Engineer: The target is the DjlA N-terminal domain-containing protein, a co-chaperone from Flavobacteriaceae, possibly shown as one domain of a longer chain. The binder is an antibody Fv with a heavy chain (HC) and a light chain (LC).
Target sequence: MSDFKTTWTQKELSAYLLLYCANVDYIESEEEVEMIRAKVDPAEYKSIHKEFEHDNDYQSIQKIQAAVERLGLSKTHIDIMIAEMKALFVADGEFDATEHALFNGIKKLLEEQ
Starting design, HC then LC: VH: EVQLQQSGPVLVKPGASVKISCKASGYTFTNYIMHWVRQSNGKSLEWIGRIEPKDGKTSYKHNFKDKASLTVDKSSSTAYMELHSLTSEDSAVYYCARELLPYWGQGTTLTVSS VL: QAVVTQESALTTSPGETVTLTCRSSTGAESIRHFANWVQEKPDHLFTGLIAGTFIQLPGVPARFSGSLIGDKAALTITGAQTEDEAIYFCALRFGDLLVFGGGTKLTVL

Predicted structure:
């Protein structure tokens, strides 16, 4: 079976998760890129972005879920990541029923280990 | 509620150009990509291209690059597709569909007849 | 140019679980797909069901779910109903491009 283990820090997990959110909605806007770059240093961003570009949807979901479990993230830390996801989805303006569906679908993945 | 209202059916002769409109309501028009898709009778859906209304940036399937021109009018929340040098093979129903494909226009039937 | 392949037709019965699949010609080598599933009902009525491979779009009944099975995107209808008889298209994203499958006609008898 494929190995979905990561060595990500909590910051790297957050950056990877936000990259996933930005791309499910088609376009990484300049605002979204800046929000993601704020989570990690430039070398970490380059490494995480490169890893994200090579992963398919299945690998991304499995890596995110495995990292949440491995890091032993508290409910509070997960809630912070969820708040960051929501901020990303509203960065370009409107947060309509479609963004709510995307946000809630990904939030479920984080909360259902 | 989101609505995409397309212009009515069109009958033209080969060689003509036509401009199909797609008026959006119920959301902020500039925040979402607009896709254009066609369905020939008895055929699958064929993606034509997309436009980002905020700045007019477009992407096209390679075989539509010289056939279609996508534009928007932000003030009227309307997307347009102009089709050039029409042949009978361009006869189809043409749709606009919003980013992620949740909402579709009702379709515009184009008939190219000699 | 990538080709997206779907079953041409499937038949099920009310209450049964049915799974439709969607595969690109590039198979497992594909980097990103973010599969969409769209339903076409009579008179060219198109409605989005699934985006981002897994995510139900607004107003979609809970019986519709999206997943990955190996190198395929999948749409599962758990407890099919007679009104689910329709044509189902998948669309896969390749960078800025979107590619539709040929559509699966689902018959519910």
């Amino acid at each position: 079976m494929s190995d979905f283990k990561t060595t990500w820090t909590q910051k790297e997990l957050s950056a990877y998760l936000l990259l996933y959110c930005a791309n499910v909605d088609y376009i990484e806007s300049e605002e979204e890129v800046e929000m993601i770059r704020a989570k990690v240093d430039p070398a970490e961003y380059k490494s995480i972005h490169k890893e994200f570009e090579h992963d398919n949807d299945y690998q991304s979901i499995q890596k995110i879920q495995a990292a949440v479990e491995r890091l032993g993230l508290s409910k509070t830390h997960i809630d912070i990541m969820i708040a960051e996801m929501k901020a990303l989805f509203v960065a370009d303006g409107e947060f309509d029923a479609t963004e709510h569906a995307l946000f809630n679908g990904i939030k479920k993945l984080l909360e259902e280990q | 509620e989101v609505q995409l209202q397309q212009s009515g059916p069109v009958l033209v002769k080969p060689g003509a150009s036509v401009k199909i409109s797609c008026k959006a309501s119920g959301y902020t028009f500039t925040n979402y990509i607009m896709h254009w898709v066609r369905q020939s009778n008895g055929k699958s859906l064929e993606w034509i291209g997309r436009i980002e209304p905020k700045d007019g940036k477009t992407s096209y399937k390679h075989n539509f690059k010289d056939k279609a021109s996508l534009t928007v009018d932000k003030s009227s929340s309307t997307a347009y597709m102009e089709l050039h040098s029409l042949t009978s093979e361009d006869s189809a129903v043409y749709y606009c569909a919003r980013e992620l494909l949740p909402y579709w226009g009702q379709g515009t039937t184009l008939t190219v007849s000699s | 140019q990538a080709v997206v392949t779907q079953e041409s037709a499937l038949t099920t019965s009310p209450g049964e679980t049915v799974t439709l699949t969607c595969r690109s010609s590039t198979g497992a080598e594909s980097i990103r797909h973010f599969a969409n599933w769209v339903q076409e009902k009579p008179d060219h009525l198109f409605t989005g069901l699934i985006a981002g491979t897994f995510i139900q779009l607004p107003g979609v009944p809970a019986r519709f779910s999206g997943s990955l099975i190996g190198d395929k995107a999948a749409l599962t209808i758990t407890g099919a109903q007679t009104e689910d008889e329709a044509i189902y298209f998948c669309a896969l994203r390749f960078g800025d491009l979107l590619v539709f499958g040929g559509g699966t006609k689902l018959t519910v008898l």
Which part of the target does the binder cover?

Analyst: Mostly helical surface, around Tyr20 to Asp25, Phe52 to Ile61 and Ala97 to Leu109, plus loop residues such as Tyr26, Asn56, Glu94 and Asp96. It mixes greasy patches with many acidic side chains. Binder numbering runs sequentially along each chain, not by an antibody scheme. Poses and outcomes alike are computed: each reported effect rests on how a structure prediction model scores the interface, and nothing is measured.

Engineer: The starting design is the first reference. One variant pairs HC p.Tyr103Asp with LC p.Phe34Met. HC Tyr103, in CDR-H3, only grazes target Ala97 and Thr98. LC Phe34, in CDR-L1, lies against target Tyr20, Asn23, Val24 and Asp57, and its backbone hydrogen-bonds to Asp57. For this variant, what is the direction of any change in predicted binding?

Analyst: Predicted binding deteriorates, by a large margin, so the reference stays. The model finds no pose it trusts, which leaves no new contacts to read. Losing the aromatic ring at LC 34 may contribute, but the pair can't be separated.

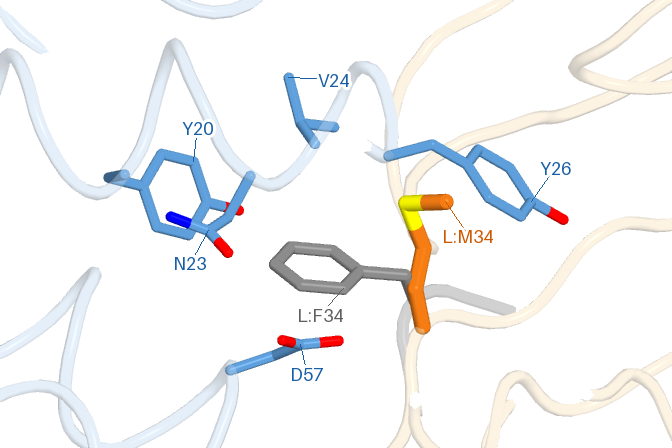
LC p.Phe34Met laid onto the earlier design's pose, with the old side chain gray, the new one orange, and target Tyr20, Asn23, Val24, Tyr26 and Asp57 blue. These views use one predicted model apiece and draw its polar contacts as dashes; the text counts only contacts that most of the models share.

Engineer: Next, HC p.His35Met with HC p.Tyr103Glu. HC His35, in CDR-H1, sits against target Tyr26; HC Tyr103 is the same lightly touching residue as before. Honestly, is this pair bad news for predicted binding?

Analyst: Yes, predicted binding suffers badly, and the reference is unchanged. Again the model can't place the binder with confidence. A negative charge at HC 103 may sit poorly beside such an acidic surface, though the methionine could equally be responsible.

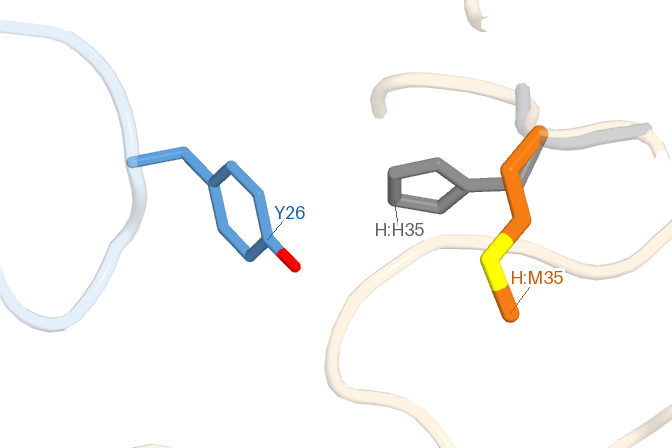
HC p.His35Met laid onto the earlier design's pose, with target Tyr26 drawn.

Engineer: Now two CDR-L1 replacements, LC p.Phe34Val and LC p.Asn36Tyr. Phe34 has the contacts already described, and Asn36 makes only slight contact with target Tyr26. Should I expect the pair to leave predicted binding intact, or change it?

Analyst: Change it, much for the worse; neither replacement is kept. No reliable pose emerges. Valine is smaller than phenylalanine and has no ring, so it probably fills the space near target Tyr20 and Val24 less well, but the new tyrosine may also matter.

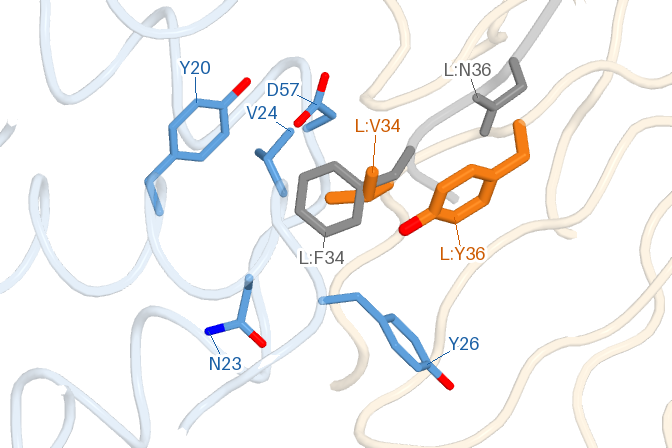
LC p.Phe34Val and LC p.Asn36Tyr, with target Tyr20, Asn23, Val24, Tyr26 and Asp57 drawn.

Engineer: Consider HC p.Leu100Phe with LC p.Ile31Asn. HC Leu100, in CDR-H3, rests against target Leu102. LC Ile31, in CDR-L1, lightly touches target Glu53 and Asn56. Does this make the design a better binder, by prediction?

Analyst: No, a worse one, by a plain margin rather than a collapse. The reference holds. HC Phe100 actually reaches more of the target: Val24, Asp25, Thr98 and Leu102. LC Asn31 keeps only a light touch on Asn56, and neighbouring LC Arg32 loses its contact there. The contacts don't clearly explain the drop.

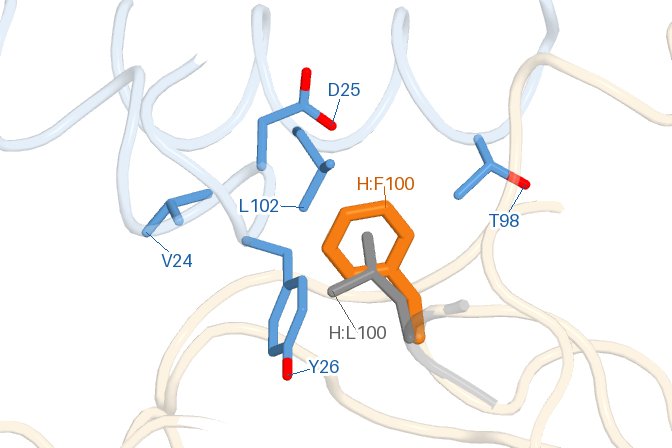
HC p.Leu100Phe, with target Val24, Asp25, Tyr26, Thr98 and Leu102 drawn.

Engineer: LC p.Ile31Asn returns, this time with LC p.Phe34Arg. The old residues have the contacts given earlier. How would you characterise the impact on the predicted bound state?

Analyst: The bound state is predicted to be strongly destabilised, so the reference stands. The pose is too uncertain to interpret. Arginine puts a charge where a ring sat against target Tyr20 and Val24, a plausible mismatch, although Asn31 came along too.

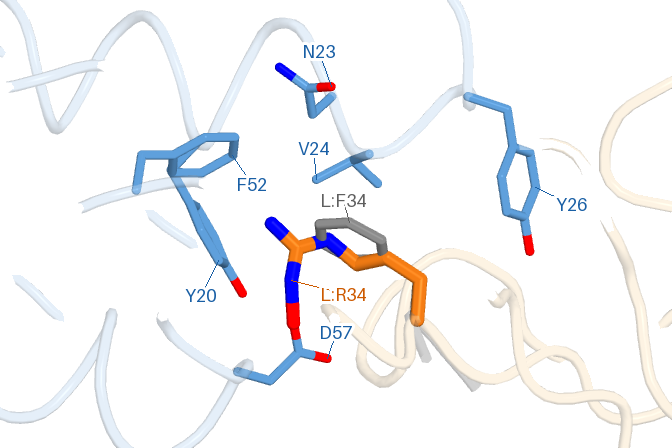
LC p.Phe34Arg, with target Tyr20, Asn23, Val24, Tyr26, Phe52 and Asp57 drawn.

Engineer: The following variant joins HC p.Ile33Trp and LC p.Arg93Ile. HC Ile33, in CDR-H1, lies against target Tyr26 and Ile27. LC Arg93, in CDR-L3, hydrogen-bonds to the backbone of target Asn23 and also covers Tyr26. Which way does predicted binding move?

Analyst: Sharply down, and nothing is carried forward. The model offers no dependable pose. An isoleucine side chain can't replace arginine's hydrogen bond, which may be part of the cost; the much larger tryptophan may be another.

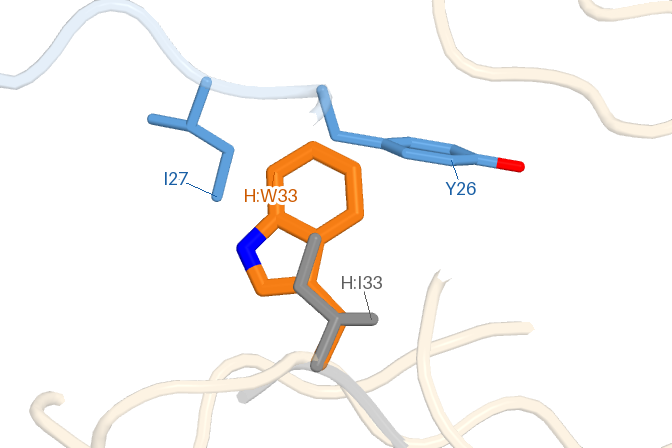
HC p.Ile33Trp laid onto the earlier design's pose, with target Tyr26 and Ile27 drawn.

Engineer: A single replacement: HC p.Arg50Ala, in CDR-H2. Arg50 has only faint contact with target Tyr26 and Ile27. Is trimming it bad news for predicted binding?

Analyst: Yes, predicted binding falls heavily, and the reference keeps Arg50. No trustworthy pose remains. Such faint contacts don't account for so large a loss. Since this replacement stands alone, though, the predicted cost belongs to it.

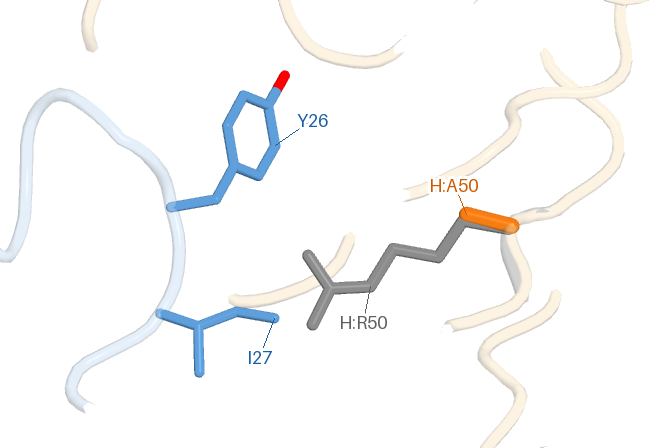
HC p.Arg50Ala laid onto the earlier design's pose, with target Tyr26 and Ile27 drawn.

Engineer: Another single one: LC p.Thr53Asn, in CDR-L2. Thr53 hydrogen-bonds to target Asp57. Will predicted binding stay intact or change?

Analyst: It changes for the better, by a plain margin, so LC Asn53 joins the reference. Asn53 keeps the hydrogen bond to Asp57 and now also lies against that residue, while the backbone of LC His33 gains a hydrogen bond to it. Some contacts with target Ile27 and Asn56 disappear elsewhere. A slightly larger polar side chain seems to suit Asp57.

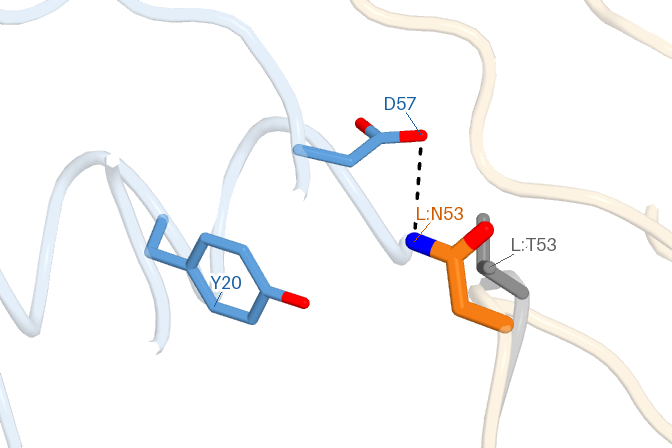
LC p.Thr53Asn, with target Tyr20 and Asp57 drawn.

Engineer: On that new reference, take LC p.Phe34Ile with LC p.Gly52Phe. Phe34 still lies against target Tyr20, Asn23 and Val24, with its backbone hydrogen bond to Asp57. Gly52, in CDR-L2, just brushes Tyr20 and Val24. Is this a better binder, by prediction?

Analyst: No, a far worse one; the reference remains the Asn53 design. The model loses confidence in the pose. Isoleucine lacks the aromatic ring, and phenylalanine is a big addition where glycine had no side chain. Either could be the trouble.

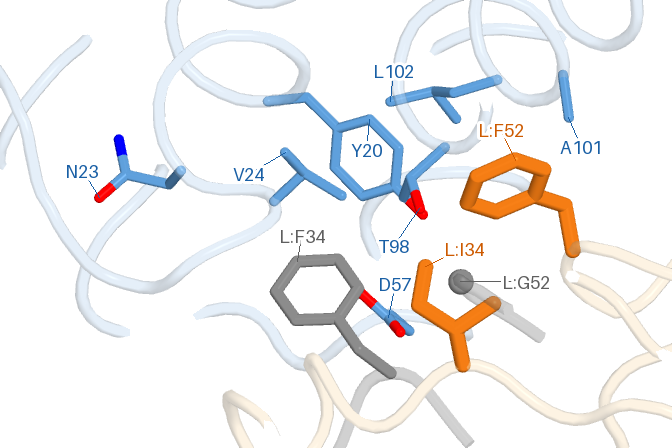
LC p.Phe34Ile and LC p.Gly52Phe, with target Tyr20, Asn23, Val24, Asp57, Thr98, Ala101 and Leu102 drawn.

Engineer: LC p.Arg93Leu now comes alone. In the current reference, Arg93 hydrogen-bonds to the backbone of target Asn23 and Val24 and to Tyr26, which it also lies against. What is the impact on the predicted bound state?

Analyst: It is predicted to be severely destabilised, and Arg93 stays. No secure pose is left to inspect. Leucine's side chain can't form hydrogen bonds, which probably explains much of the loss. Here, no second replacement clouds the reading.

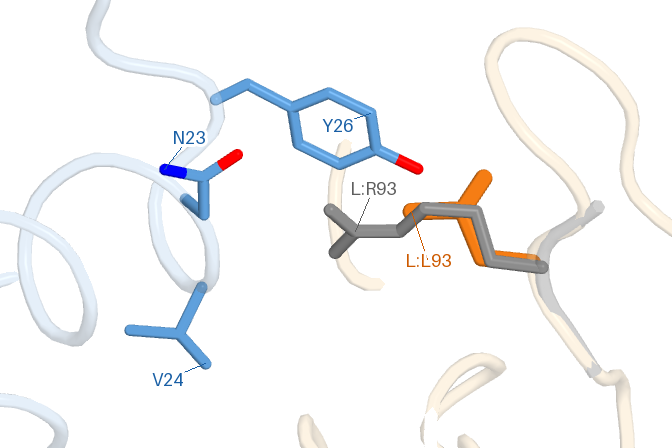
LC p.Arg93Leu laid onto the earlier design's pose, with target Asn23, Val24 and Tyr26 drawn.

Engineer: Next, HC p.Glu99Gln with LC p.Phe34Tyr. HC Glu99, in CDR-H3, places its negative charge near target Asp25 and rests against Tyr26. LC Phe34 is as last described. What direction does predicted binding take?

Analyst: Predicted binding improves, by a plain margin, and both replacements enter the reference. HC Gln99 hydrogen-bonds to Asp25, side chain and backbone, and keeps Tyr26. LC Tyr34 retains the old contacts and adds a hydrogen bond to Asn23. Removing a like-charge clash is a likely reason, but the pair alone can't divide the credit.

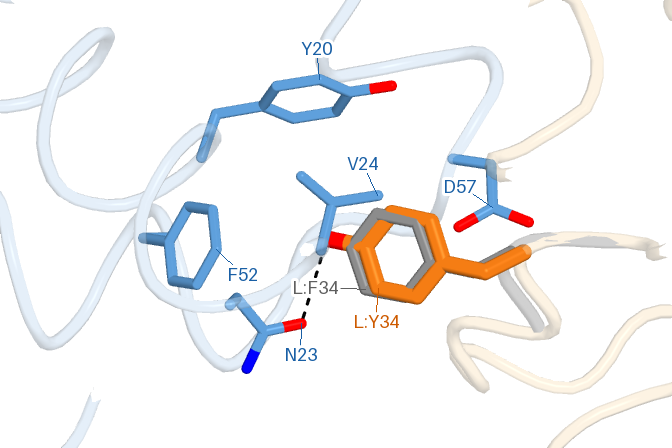
LC p.Phe34Tyr, with target Tyr20, Asn23, Val24, Phe52 and Asp57 drawn.

Engineer: LC p.Arg93Leu again, now with LC p.Pro58Tyr. Arg93 has the same contacts as when tested alone, and Pro58, in CDR-L2, sits against target Ala97 and Thr98. Bad news for predicted binding?

Analyst: Yes, very bad, and the reference is untouched. The binder can't be placed reliably. The loss of Arg93's hydrogen bonds fits, as it did before; what Tyr58 does by itself remains unknown.

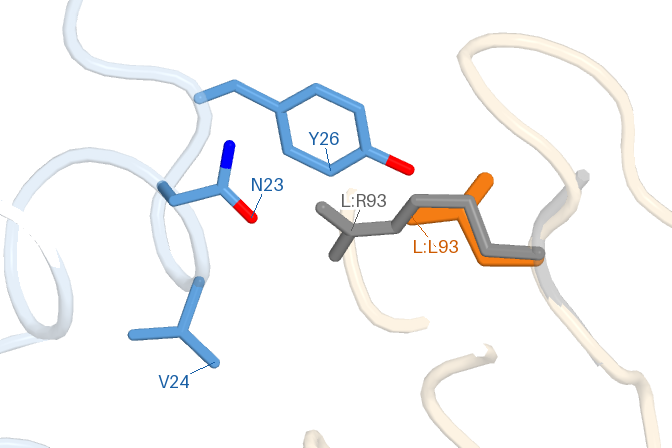
LC p.Arg93Leu laid onto the earlier design's pose, with target Asn23, Val24 and Tyr26 drawn.

Engineer: Then HC p.Tyr32Leu with LC p.Ile55Trp. HC Tyr32, in CDR-H1, hydrogen-bonds to target Asp96 and Glu99 and lies against Glu94 and Glu99. LC Ile55, in CDR-L2, lies against Ala101 and Leu102. Does predicted binding hold or shift?

Analyst: It shifts strongly for the worse; the reference stays. This time there is a pose to read. LC Trp55 spreads over Tyr20, Val24, Leu102, Gly105 and Ile106, yet HC Leu32 merely grazes Asp96. Losing the tyrosine's hydrogen bonds may outweigh the added greasy contact, but the pair isn't separated.

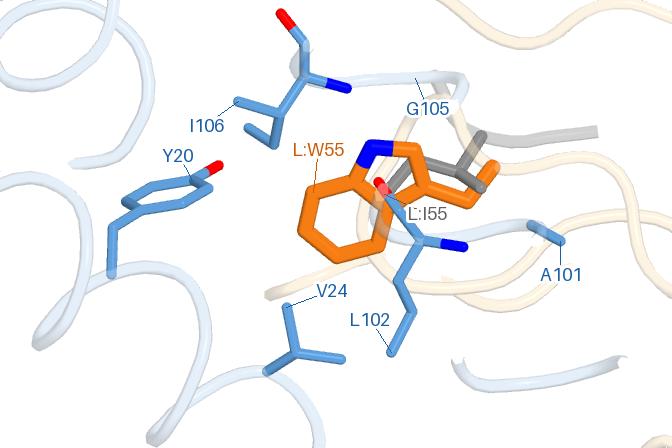
LC p.Ile55Trp, with target Tyr20, Val24, Ala101, Leu102, Gly105 and Ile106 drawn.

Engineer: Two CDR-H3 replacements: HC p.Gln99Asn and HC p.Tyr103Leu. Gln99 hydrogen-bonds to target Asp25 and its backbone and covers Tyr26; Tyr103 lightly touches Ala97. Does this make a better predicted binder?

Analyst: No, a much worse one, so both old residues remain. HC Asn99 keeps Tyr26 and the bond to Asp25's backbone, but not the one to its side chain, perhaps because asparagine is shorter. HC Leu103 has no lasting target contact. HC Asn31 and Tyr32 also lose hydrogen bonds, to Glu94 and Glu99. The shares can't be assigned.

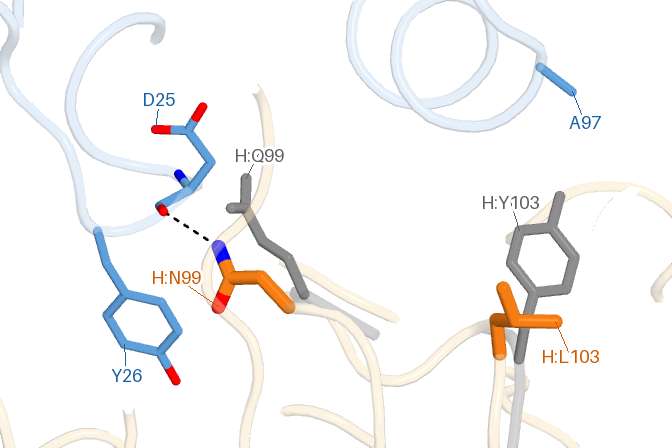
HC p.Gln99Asn and HC p.Tyr103Leu, with target Asp25, Tyr26 and Ala97 drawn.

Engineer: HC p.Gln99Glu restores the starting residue at that position, leaving LC Tyr34 in place. Gln99's contacts are those just listed. How does the predicted bound state respond?

Analyst: It is predicted to be destabilised, plainly but not drastically, and Gln99 stays. HC Glu99 still touches Tyr26, but its charge now faces target Asp25 and target Glu99, and the hydrogen bonds to Asp25 are gone. Charge repulsion is the likely reason. This isolates a predicted benefit for glutamine over glutamate.

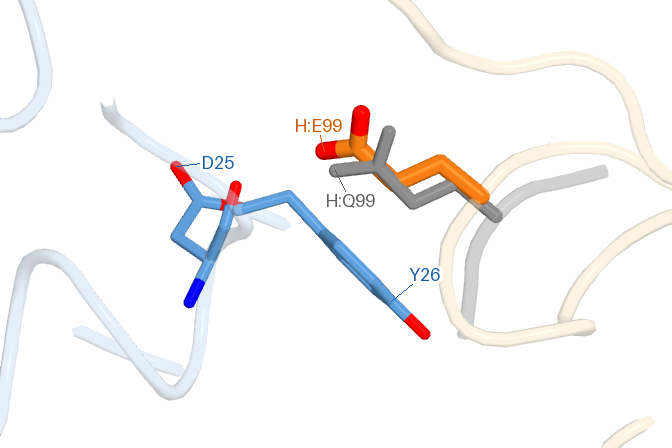
HC p.Gln99Glu, with target Asp25 and Tyr26 drawn.

Engineer: LC p.Gly52Thr, alone. Gly52 only brushes target Tyr20 and Val24. Which way does predicted binding go?

Analyst: Down, by a large margin; the reference keeps Gly52. Thr52 does rest against Val24, and LC Ile55 reaches Gly105, while HC Pro102 loses Thr98. Those contacts don't explain the size of the drop. Perhaps there is little room for any side chain here.

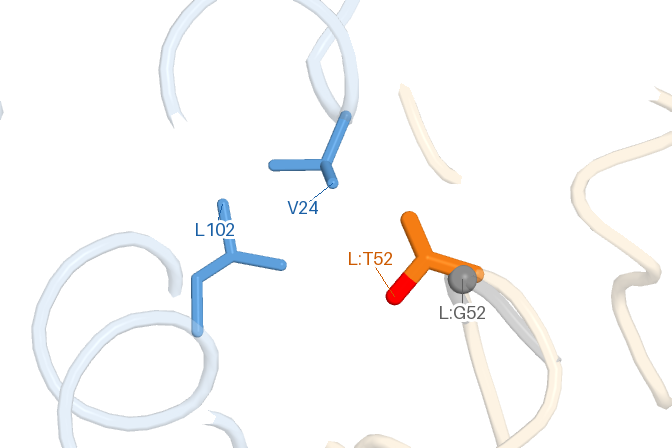
LC p.Gly52Thr, with target Val24 and Leu102 drawn.

Engineer: Now HC p.Thr28Ala with LC p.Ser30Glu. HC Thr28, in CDR-H1, hydrogen-bonds to target Glu94 through both side chain and backbone. LC Ser30, in CDR-L1, hydrogen-bonds to the backbone of His54. Is the pair bad news for predicted binding?

Analyst: It's neutral news: predicted binding is about the same, and the reference isn't updated. HC Ala28 still lies against Glu94, LC Glu30 only skims Asn56, and HC Asn31 loses its hydrogen bond to Glu94. These polar contacts may matter little, or two effects may cancel.

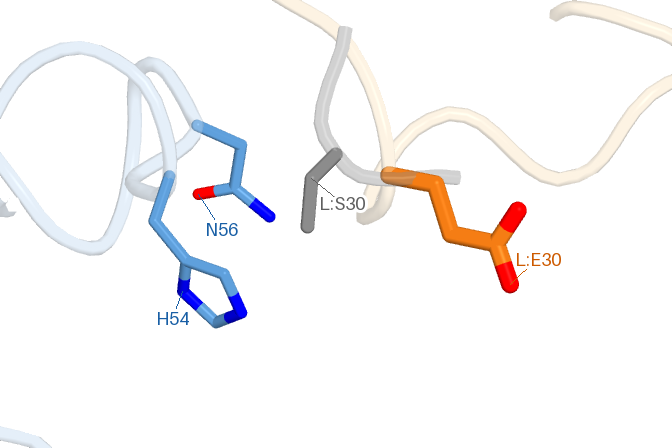
LC p.Ser30Glu, with target His54 and Asn56 drawn.

Engineer: Consider LC p.Arg32Lys with LC p.Ile55Gly. Arg32, in CDR-L1, hydrogen-bonds to the backbone of target Phe52 and Asp55 and to Ser60, and lies against Phe52 and Asn56. Ile55 still covers Ala101 and Leu102. Will predicted binding stay intact or change?

Analyst: It changes for the better, by a plain margin, and both replacements are carried forward. Lys32 keeps the two backbone hydrogen bonds, gives up Ser60, and lies against Tyr20, Phe52, Asp55, Asn56 and Asp57. Gly55 makes only light contact, while LC Asn53 gains a hydrogen bond to Tyr20 and LC Phe54 reaches Leu109. Lysine's positive charge suits the nearby aspartates, but arginine had that too, so the cause stays open.

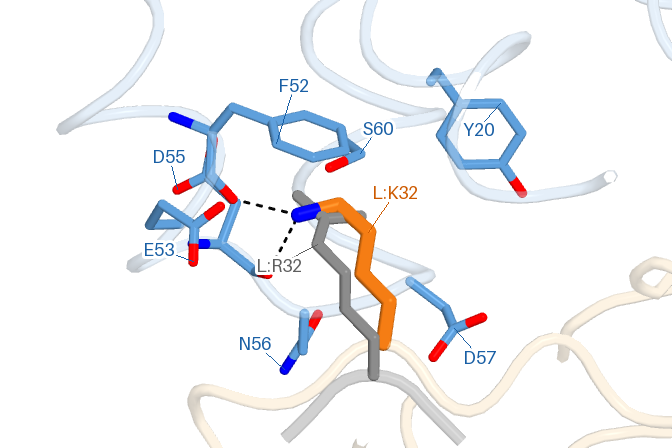
LC p.Arg32Lys, with target Tyr20, Phe52, Glu53, Asp55, Asn56, Asp57 and Ser60 drawn.

Engineer: Which design is the overall best, and how does it compare with the start?

Analyst: This last reference is. It carries HC p.Glu99Gln and LC p.Arg32Lys, p.Phe34Tyr, p.Thr53Asn and p.Ile55Gly, and its predicted binding is far better than the starting design's, with a confident modelled interface.
Final design, HC then LC: VH: EVQLQQSGPVLVKPGASVKISCKASGYTFTNYIMHWVRQSNGKSLEWIGRIEPKDGKTSYKHNFKDKASLTVDKSSSTAYMELHSLTSEDSAVYYCARQLLPYWGQGTTLTVSS VL: QAVVTQESALTTSPGETVTLTCRSSTGAESIKHYANWVQEKPDHLFTGLIAGNFGQLPGVPARFSGSLIGDKAALTITGAQTEDEAIYFCALRFGDLLVFGGGTKLTVL

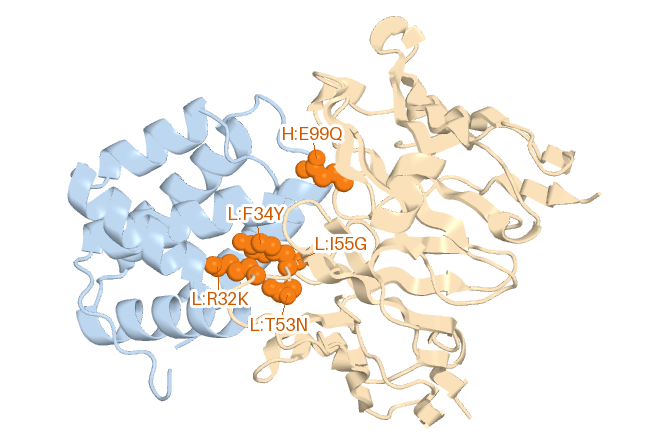
The whole final complex, with the target pale blue, the binder pale orange, and side chains that differ from the start as orange spheres.

Engineer: So what does this target want from a binder?

Analyst: The predictions favor an arginine at LC 93, hydrogen-bonding around target Asn23, Val24 and Tyr26; leucine alone there is very costly. They also favor keeping HC Arg50, though its contacts don't say why, and leaving LC 52 as glycine.

At HC 99, facing Asp25, they favor a neutral, polar glutamine over glutamate. Asparagine looks poor there too, but was tried only alongside a change at HC 103. At LC 53, asparagine beats threonine beside Asp57.

Other lessons are less certain. LC 34 appears to want an aromatic ring against Tyr20 and Val24: methionine, valine, arginine and isoleucine all fare badly, but always with a partner, and tyrosine's own gain over phenylalanine is never isolated. HC Tyr32 is worth keeping for Asp96 and Glu99, with the same caution. Lysine at LC 32 and glycine at LC 55 are favored only as a pair.

In the final model, HC Arg98 also forms a salt bridge with Asp96, a sensible match for an acidic surface. What to avoid, then, is negative charge facing Asp25, loss of the arginines at HC 50 and LC 93, and side chains added at LC 52. More contact is no guarantee either: HC Phe100 and LC Trp55 both touch more of the target, in variants predicted to be worse.